User: The target is a DUF4890 domain-containing protein from Bacteroidota.

Target sequence: MKKLIILGAFILTAGLVSAQTQTKKVNQRQKNQTERITKGVKSGELTKKETKNLARQQRDIRRTKRAAKSDGKVTKKERAVIHSKQNAASRNIKRKKNNDRSRN

Starting nanobody, numbered sequentially: DVQLVESGGGLVQAGGSLRLSCAASGFTDDYFYMYWGRQAPGKGREWVSGIGGSSGKTAYASSVKGRFTISRDNAKNTLYLQMNNLKPEDTALYYCVKSLLPLDDDPDDFDDLDYWGQGTQVTVSS

Computed backbone of the complex, before any changes:
Amino acid sequence: MKKLIILGAFILTAGLVSAQTQTKKVNQRQKNQTERITKGVKSGELTKKETKNLARQQRDIRRTKRAAKSDGKVTKKERAVIHSKQNAASRNIKRKKNNDRSRN
Amino acid sequence: DVQLVESGGGLVQAGGSLRLSCAASGFTDDYFYMYWGRQAPGKGREWVSGIGGSSGKTAYASSVKGRFTISRDNAKNTLYLQMNNLKPEDTALYYCVKSLLPLDDDPDDFDDLDYWGQGTQVTVSS
Repeated sequence: MKKLIILGAFILTAGLVSAQTQTKKVNQRQKNQTERITKGVKSGELTKKETKNLARQQRDIRRTKRAAKSDGKVTKKERAVIHSKQNAASRNIKRKKNNDRSRN
Repeated sequence: DVQLVESGGGLVQAGGSLRLSCAASGFTDDYFYMYWGRQAPGKGREWVSGIGGSSGKTAYASSVKGRFTISRDNAKNTLYLQMNNLKPEDTALYYCVKSLLPLDDDPDDFDDLDYWGQGTQVTVSS
């Protein structure tokens, strides 16, 4: 499935491209954060409990993204909320991978 | 990298059976959830079955309940789908999926799950 269909070749769609660019960045960050968690599980840096915590946070972000997309358009305010949650998730992943606990 | 490779698809008569396999590579972990999905021609992806990581709990779409059985072998990192009493409407490309995320009773986010295989074709003739 093509993620982004833009009319750009003939019609300049600068405003619409900006909104969809933020949606693309959200999706890329989601993929990257899933990979960071996966690597932490694989390496043993993340405990089962920490992994559950991180996964629930990722689920909340996906639910927020789904709600924002439900009317066909993601506003700048909705995008900012999603990125704020992704920022918090990024810090949480970093903190839990770098603490003294391990999965064993 | 996580890789998922499905096999076991083919052509079968209605009423017949097939067993699908999915070899997962890259890592093993009992926390990740595994799913089977399918996509019939001209339709969206549809959740078929899932199995929880450590819990082992299984769930099935109403359309396949009682006919399909999901299982996994964590030592071999392999997911299975036993499909019995196959019907023409089961014809689809079947995908193996692995994710950190459990699905709720509402599978609206099924397409947004983390890791997907390329699929294996199942064709059921009348």

All structures and mutation effects here are inferred from computational predictions rather than measured.

What does Tyr31Phe/Leu100Met do to the binder?

Advisor: It is predicted to bind better and becomes the running best. In CDR1, Phe31 keeps the tyrosine's contact with target Thr51 and adds Lys52. In CDR3, Leu100 meets only target Ile37, while the longer methionine also reaches Thr34, Ala55 and Gln58. Fuller packing may explain the gain, though either mutation could be responsible.

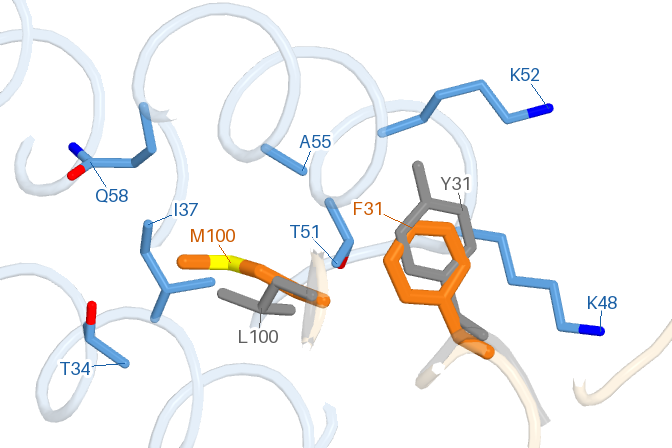
Tyr31Phe/Leu100Met, with old side chains gray, new ones orange, and target residues including Ile37, Thr51 and Ala55 blue. Here and below, any dashes link polar atoms that lie close in one sampled model; only those that persist from model to model count as bonds in the text.

User: What about adding Phe27Thr/Pro102His/Asp108Gln?

Advisor: This variant comes out ahead, and all three mutations carry forward. In CDR3, light contacts with target Arg59 and Arg66 become backbone hydrogen bonds, from His102 and Gln108 respectively. In CDR1, Phe27 lies against target Thr38, Val41 and Lys42, whereas threonine only grazes Thr38.

The pose also shifts: binder Phe31 leaves target Lys52 for Val41, Thr47 and Lys48, and binder Asp29 loses target Val41 and a salt bridge to Arg103. No single mutation can take the credit.

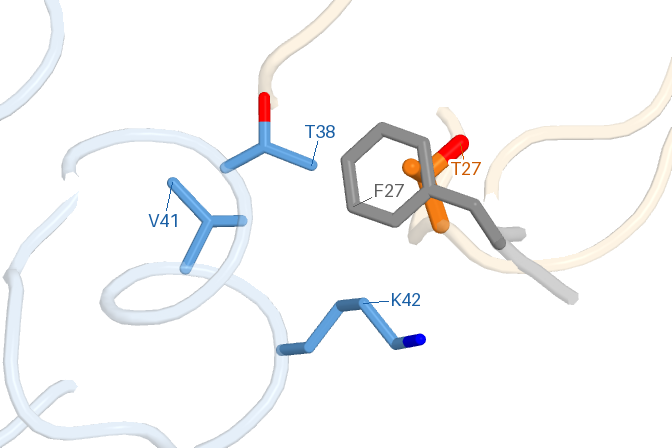
Phe27Thr beside target Thr38, Val41 and Lys42.

User: How does Leu101Tyr/Asp109Glu/Asp112Tyr fare?

Advisor: The calculation strongly disfavors it. In the running best's CDR3, Leu101 rests on target Ala55, Arg59 and Arg62. Binder Asp109 forms salt bridges with target Arg59 and Arg66, as binder Asp112 does with Arg62 and Lys65. Added bulk or lost charge may disrupt this patch, but the variant cannot be placed reliably, so its contacts are unknown.

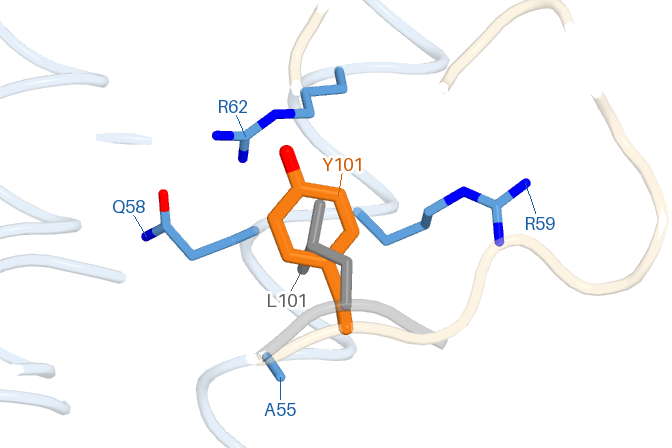
Leu101Tyr overlaid on the earlier pose, near target Ala55, Arg59 and Arg62.

User: And Phe32Thr/Gln108Tyr/Asp109Glu?

Advisor: It comes out far behind, with no dependable pose. Binder Phe32, in CDR1, covers target Thr38 and Val41, which a small threonine may fail to do. The CDR3 mutations also alter residues that hold target Arg66, so the cause is unresolved.

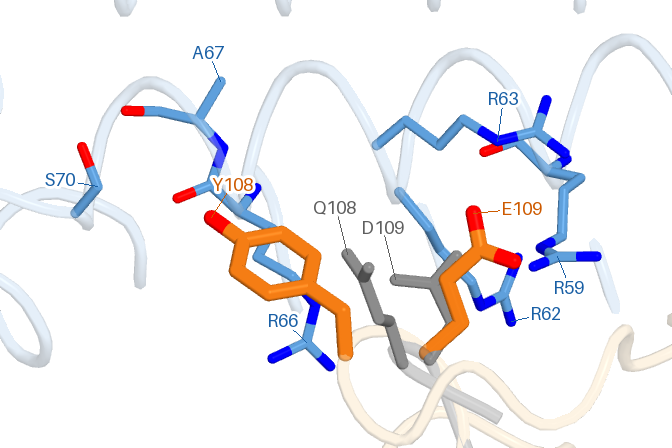
Gln108Tyr/Asp109Glu overlaid on the earlier pose, near target Arg59 and Arg66.

User: What happens with Leu101Ser/Leu103Val/Asp114Ser?

Advisor: Predicted binding is much worse, and the placement is uncertain. Both CDR3 leucines lean on target Arg59, while binder Asp114 hydrogen-bonds to target Thr34 and pairs with Arg62. The smaller replacements plausibly sacrifice both packing and charge pairing.

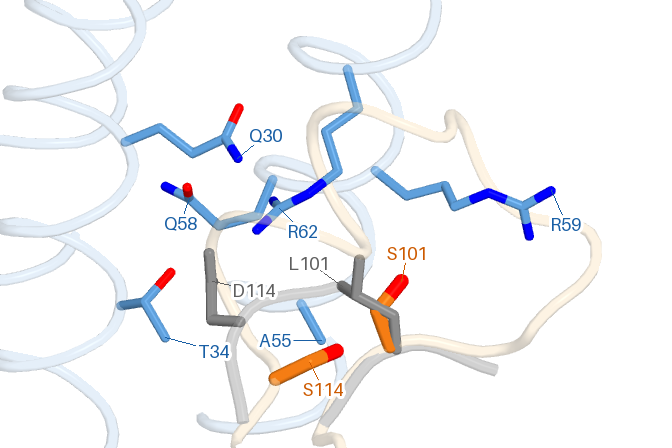
Leu101Ser/Asp114Ser overlaid on the earlier pose, near target Thr34, Ala55 and Arg62.

User: What if His102Pro/Gln108Asp restores those starting residues?

Advisor: The variant comes out behind the running best. The backbone hydrogen bonds disappear: binder Pro102 only brushes target Arg59, and binder Asp108 simply rests against target Arg66. The pose shifts, separating binder Phe31, Phe32 and Ser54 from target Thr47, Val41 and Lys48, respectively. New salt bridges from binder Asp106 and Asp109 to target Arg66 and Arg63 apparently do not compensate. His102 and Gln108, taken together, help this binder.

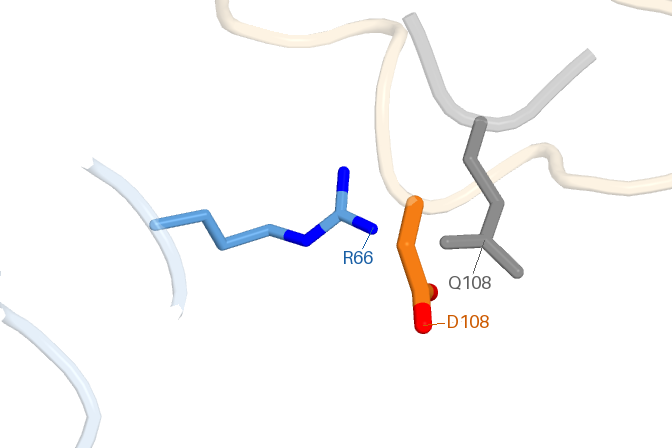
Gln108Asp beside target Arg66.

User: How about Gly26Ala/Asp30Ile/Leu101Asn?

Advisor: It is heavily disfavored, and no clear binding mode emerges. In CDR1, Gly26 and Asp30 only skim target Lys42 and Lys48. Binder Leu101 is more involved, and polar asparagine may poorly suit target Ala55 and the arginines' hydrocarbon stems, although its effect is not isolated.

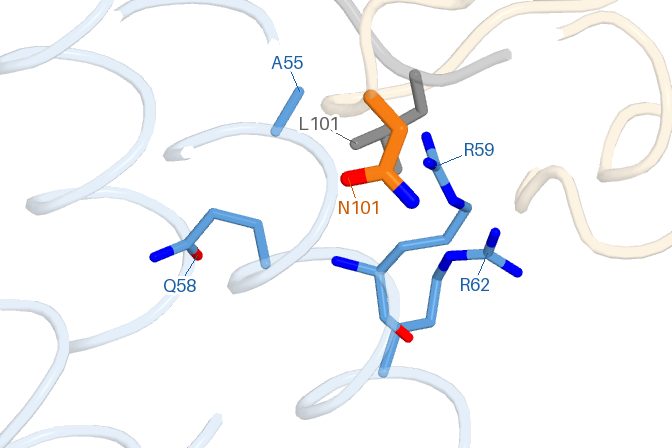
Leu101Asn among target Ala55, Gln58, Arg59 and Arg62.

User: What does Phe31Tyr/Leu101Lys/Asp112His do?

Advisor: It falls far behind in the prediction, without a trustworthy pose. The binder gains a positive charge where it faces target Arg59 and Arg62, and loses an acid paired with Arg62 and Lys65. Charge mismatch is a reasonable inference, while the role of the hydroxyl restored at binder position 31 is unclear.

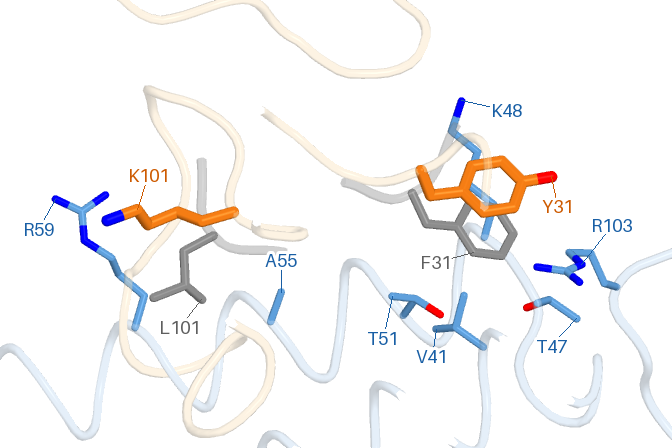
Phe31Tyr/Leu101Lys overlaid on the earlier pose, near target Val41, Lys48, Ala55 and Arg59.

User: And Phe31Asp/Phe32Tyr/Met100Leu?

Advisor: This variant is predicted to bind far worse, and its contacts cannot be assigned. Both CDR1 phenylalanines touch target Val41, a nonpolar surface that may disfavor added charge or polarity. Binder Met100, against target Ile37 and Ala55, also reverts to the shorter leucine.

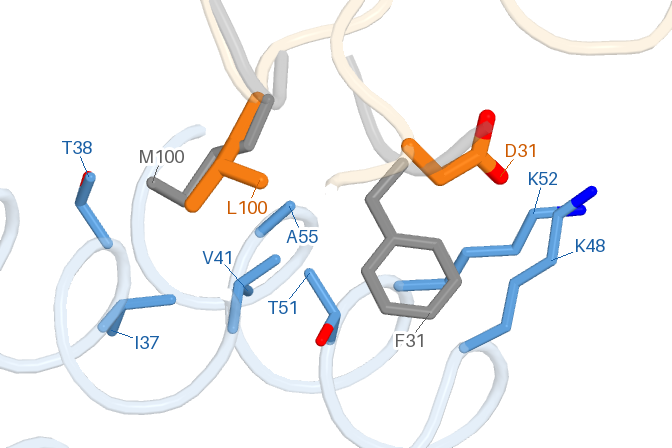
Phe31Asp/Met100Leu overlaid on the earlier pose, near target Ile37, Val41 and Ala55.

User: What is the result for Phe32Met/Asp112Leu?

Advisor: It is strongly disfavored, with no settled placement. Leucine cannot reproduce binder Asp112's side-chain hydrogen bond to target Gln30 or its salt bridges to Arg62 and Lys65. Methionine removes the ring lying on target Thr38 and Val41. Either loss could matter.

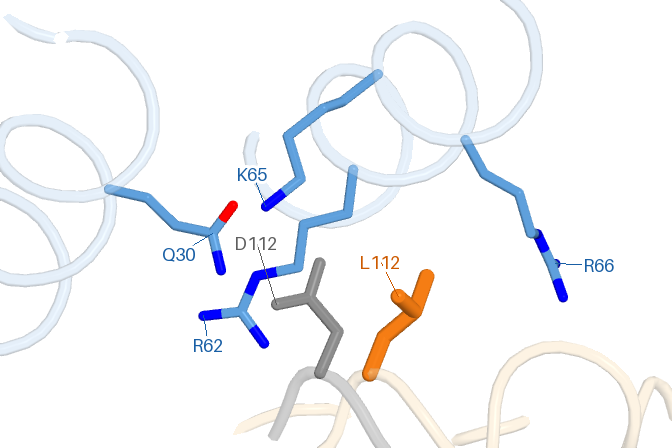
Asp112Leu near target Gln30, Arg62 and Lys65.

User: How does Phe31Tyr/Asp114Arg compare?

Advisor: It trails the running best by a wide margin, and its pose is unreliable. Arginine replaces an acid paired with target Arg62, so repulsion is plausible. Tyrosine is accommodated at binder position 31 in the starting design, but may fit differently against target Val41, Thr47 and Lys48.

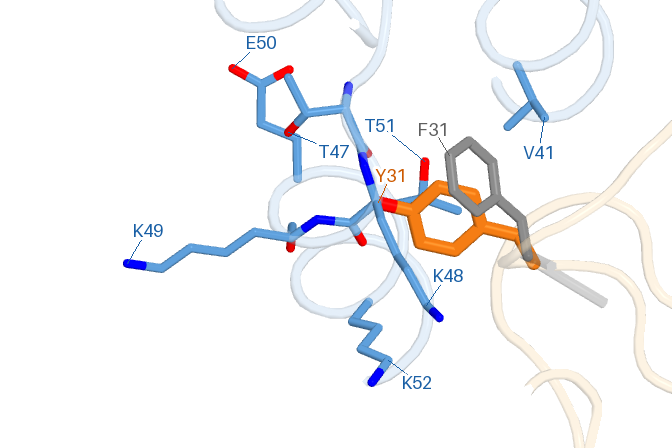
Phe31Tyr overlaid on the earlier pose, near target Val41, Thr47 and Lys48.

User: What about Asp30Glu/Leu103Gln/Asp114Asn?

Advisor: Much worse binding is predicted, with no convincing arrangement. Asparagine keeps roughly the shape of binder Asp114 but lacks the charge that attracts target Arg62. That may be the problem, though the variant also lengthens the acid near target Lys48 and replaces a leucine against Arg59 with a polar residue.

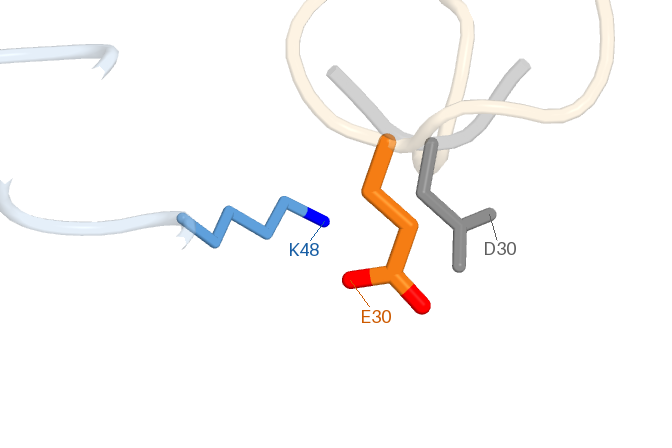
Asp30Glu overlaid on the earlier pose, beside target Lys48.

User: And Phe31Asp/Leu101Phe/His102Pro?

Advisor: It comes out far behind and cannot be positioned with confidence. Aspartate removes the ring against target Val41, and proline replaces the histidine bonded to target Arg59. Phenylalanine keeps binder position 101 nonpolar but may be too bulky beside target Ala55.

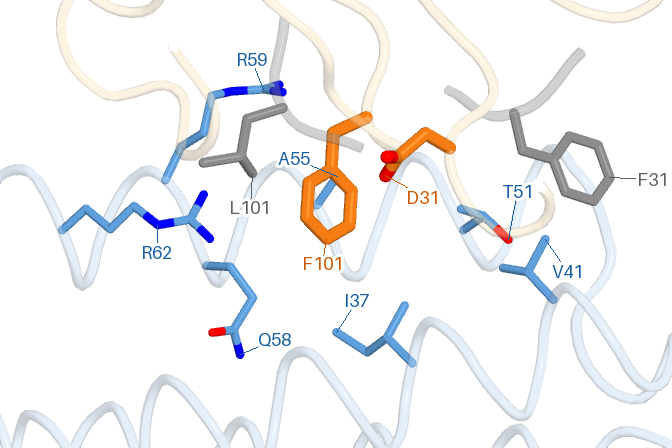
Phe31Asp/Leu101Phe near target Val41, Ala55, Arg59 and Arg62.

User: What does Thr28Tyr/Asp109Ser do?

Advisor: The calculation disfavors it sharply and leaves the pose unresolved. In CDR1, Thr28 hardly reaches target Val41, and tyrosine could crowd that edge. Serine gives up binder Asp109's salt bridges to target Arg59 and Arg66. These contacts do not establish which change is responsible.

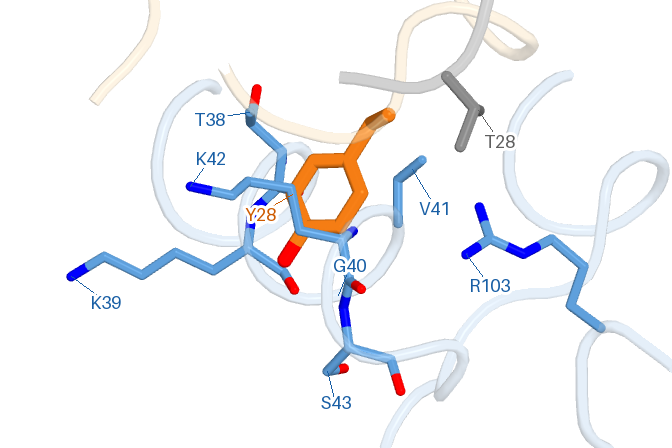
Thr28Tyr overlaid on the earlier pose, near target Thr38, Val41 and Lys42.

User: How does Tyr33Ile/Asp112Asn/Asp114Gly fare?

Advisor: It is predicted to bind much worse, with no reliable geometry. Tyr33 in CDR1 makes only glancing contact with target Lys52. Losing both CDR3 acids around target Arg62, which also hydrogen-bond to Gln30 and Thr34, seems the likelier cause.

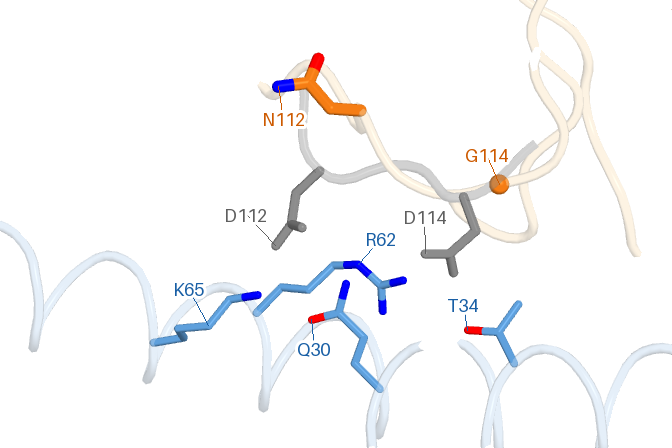
Asp112Asn/Asp114Gly overlaid on the earlier pose, near target Gln30, Thr34, Arg62 and Lys65.

User: What happens with Asp109Glu/Asp114Gln?

Advisor: The prediction puts it far behind, with uncertain contacts. Glutamate keeps the charge facing target Arg59 and Arg66 but adds length, while glutamine lengthens and neutralizes the side chain facing target Thr34 and Arg62. Reach may matter as well as charge.

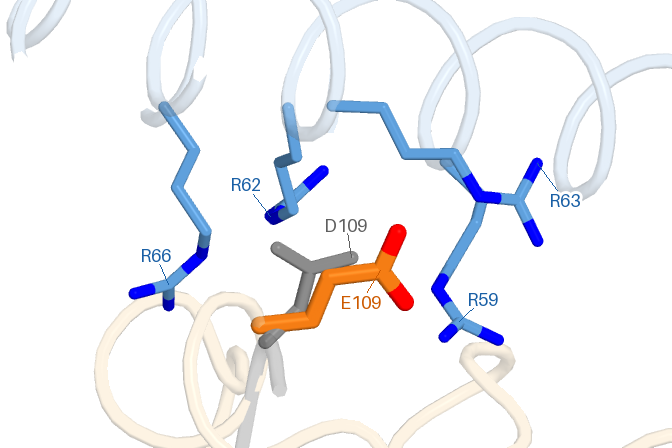
Asp109Glu overlaid on the earlier pose, near target Arg59, Arg62 and Arg66.

User: And Met100Phe/His102Pro/Asp109Tyr?

Advisor: This variant is favored by the calculation and becomes the running best. Binder Phe100 retains methionine's contacts with target Ile37 and Ala55 and adds Thr34 and Gln58. Binder Tyr109 trades salt bridges for packing against target Arg59 and Arg62, so an acid is not essential there. Binder Pro102 loses the backbone hydrogen bond to target Arg59, as does binder Asp106.

Meanwhile, binder Asp104 and Asp106 gain salt bridges to target Arg59 and Arg63, respectively, and binder Asp112 adds a backbone hydrogen bond to target Gln30. Aromatic packing and redistributed charge pairs may together outweigh the losses.

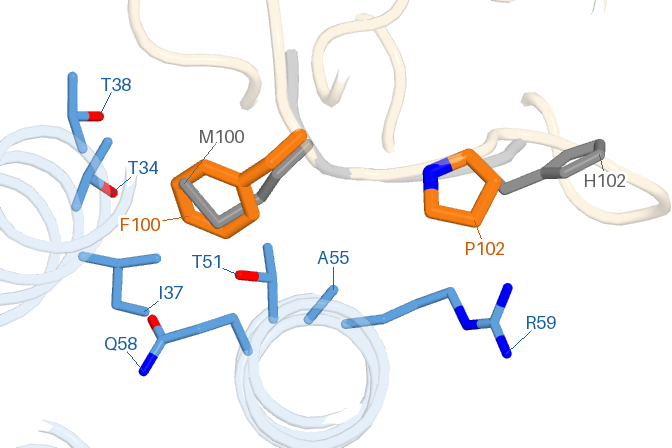
Met100Phe/His102Pro near target Thr34, Ile37, Ala55, Gln58 and Arg59.

User: Which design is best overall, and what does this target want?

Advisor: That last variant is predicted to bind far better than the start, with moderate confidence in its modelled interface. It carries Phe27Thr/Tyr31Phe/Leu100Phe/Asp108Gln/Asp109Tyr.

Final sequence: DVQLVESGGGLVQAGGSLRLSCAASGTTDDFFYMYWGRQAPGKGREWVSGIGGSSGKTAYASSVKGRFTISRDNAKNTLYLQMNNLKPEDTALYYCVKSFLPLDDDPQYFDDLDYWGQGTQVTVSS

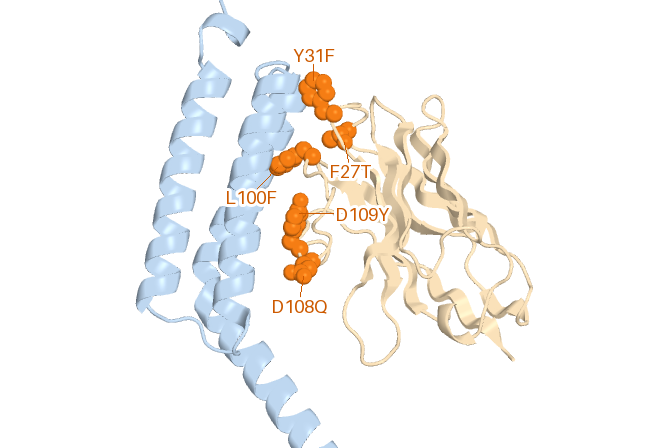
The final complex, with the target pale blue, the binder pale orange and side chains that differ from the start as orange spheres.

The predictions favor nonpolar packing on the target's helices, bordered by acids. On the binder, that means Phe31 and Phe32 around target Val41, a large hydrophobic residue at 100 against target Ile37 and Ala55, and leucine at 101 beside target Ala55 and Arg62. Binder Tyr109 can cover the target's arginines, while binder Tyr115 lies on target Thr34 and Thr38.

They also favor keeping binder Asp112 and Asp114 for the network around target Gln30, Thr34, Arg62 and Lys65, with binder acids at 104, 105, 106 and 111 meeting target Arg59, Arg63 and Arg66.

Because the mutations come in groups, individual preferences remain inferences. Still, the predictions argue against making binder Phe31 more polar, replacing Phe32 or Leu101, removing the charge of Asp112 or Asp114, or pointing positive side chains at this arginine-rich surface.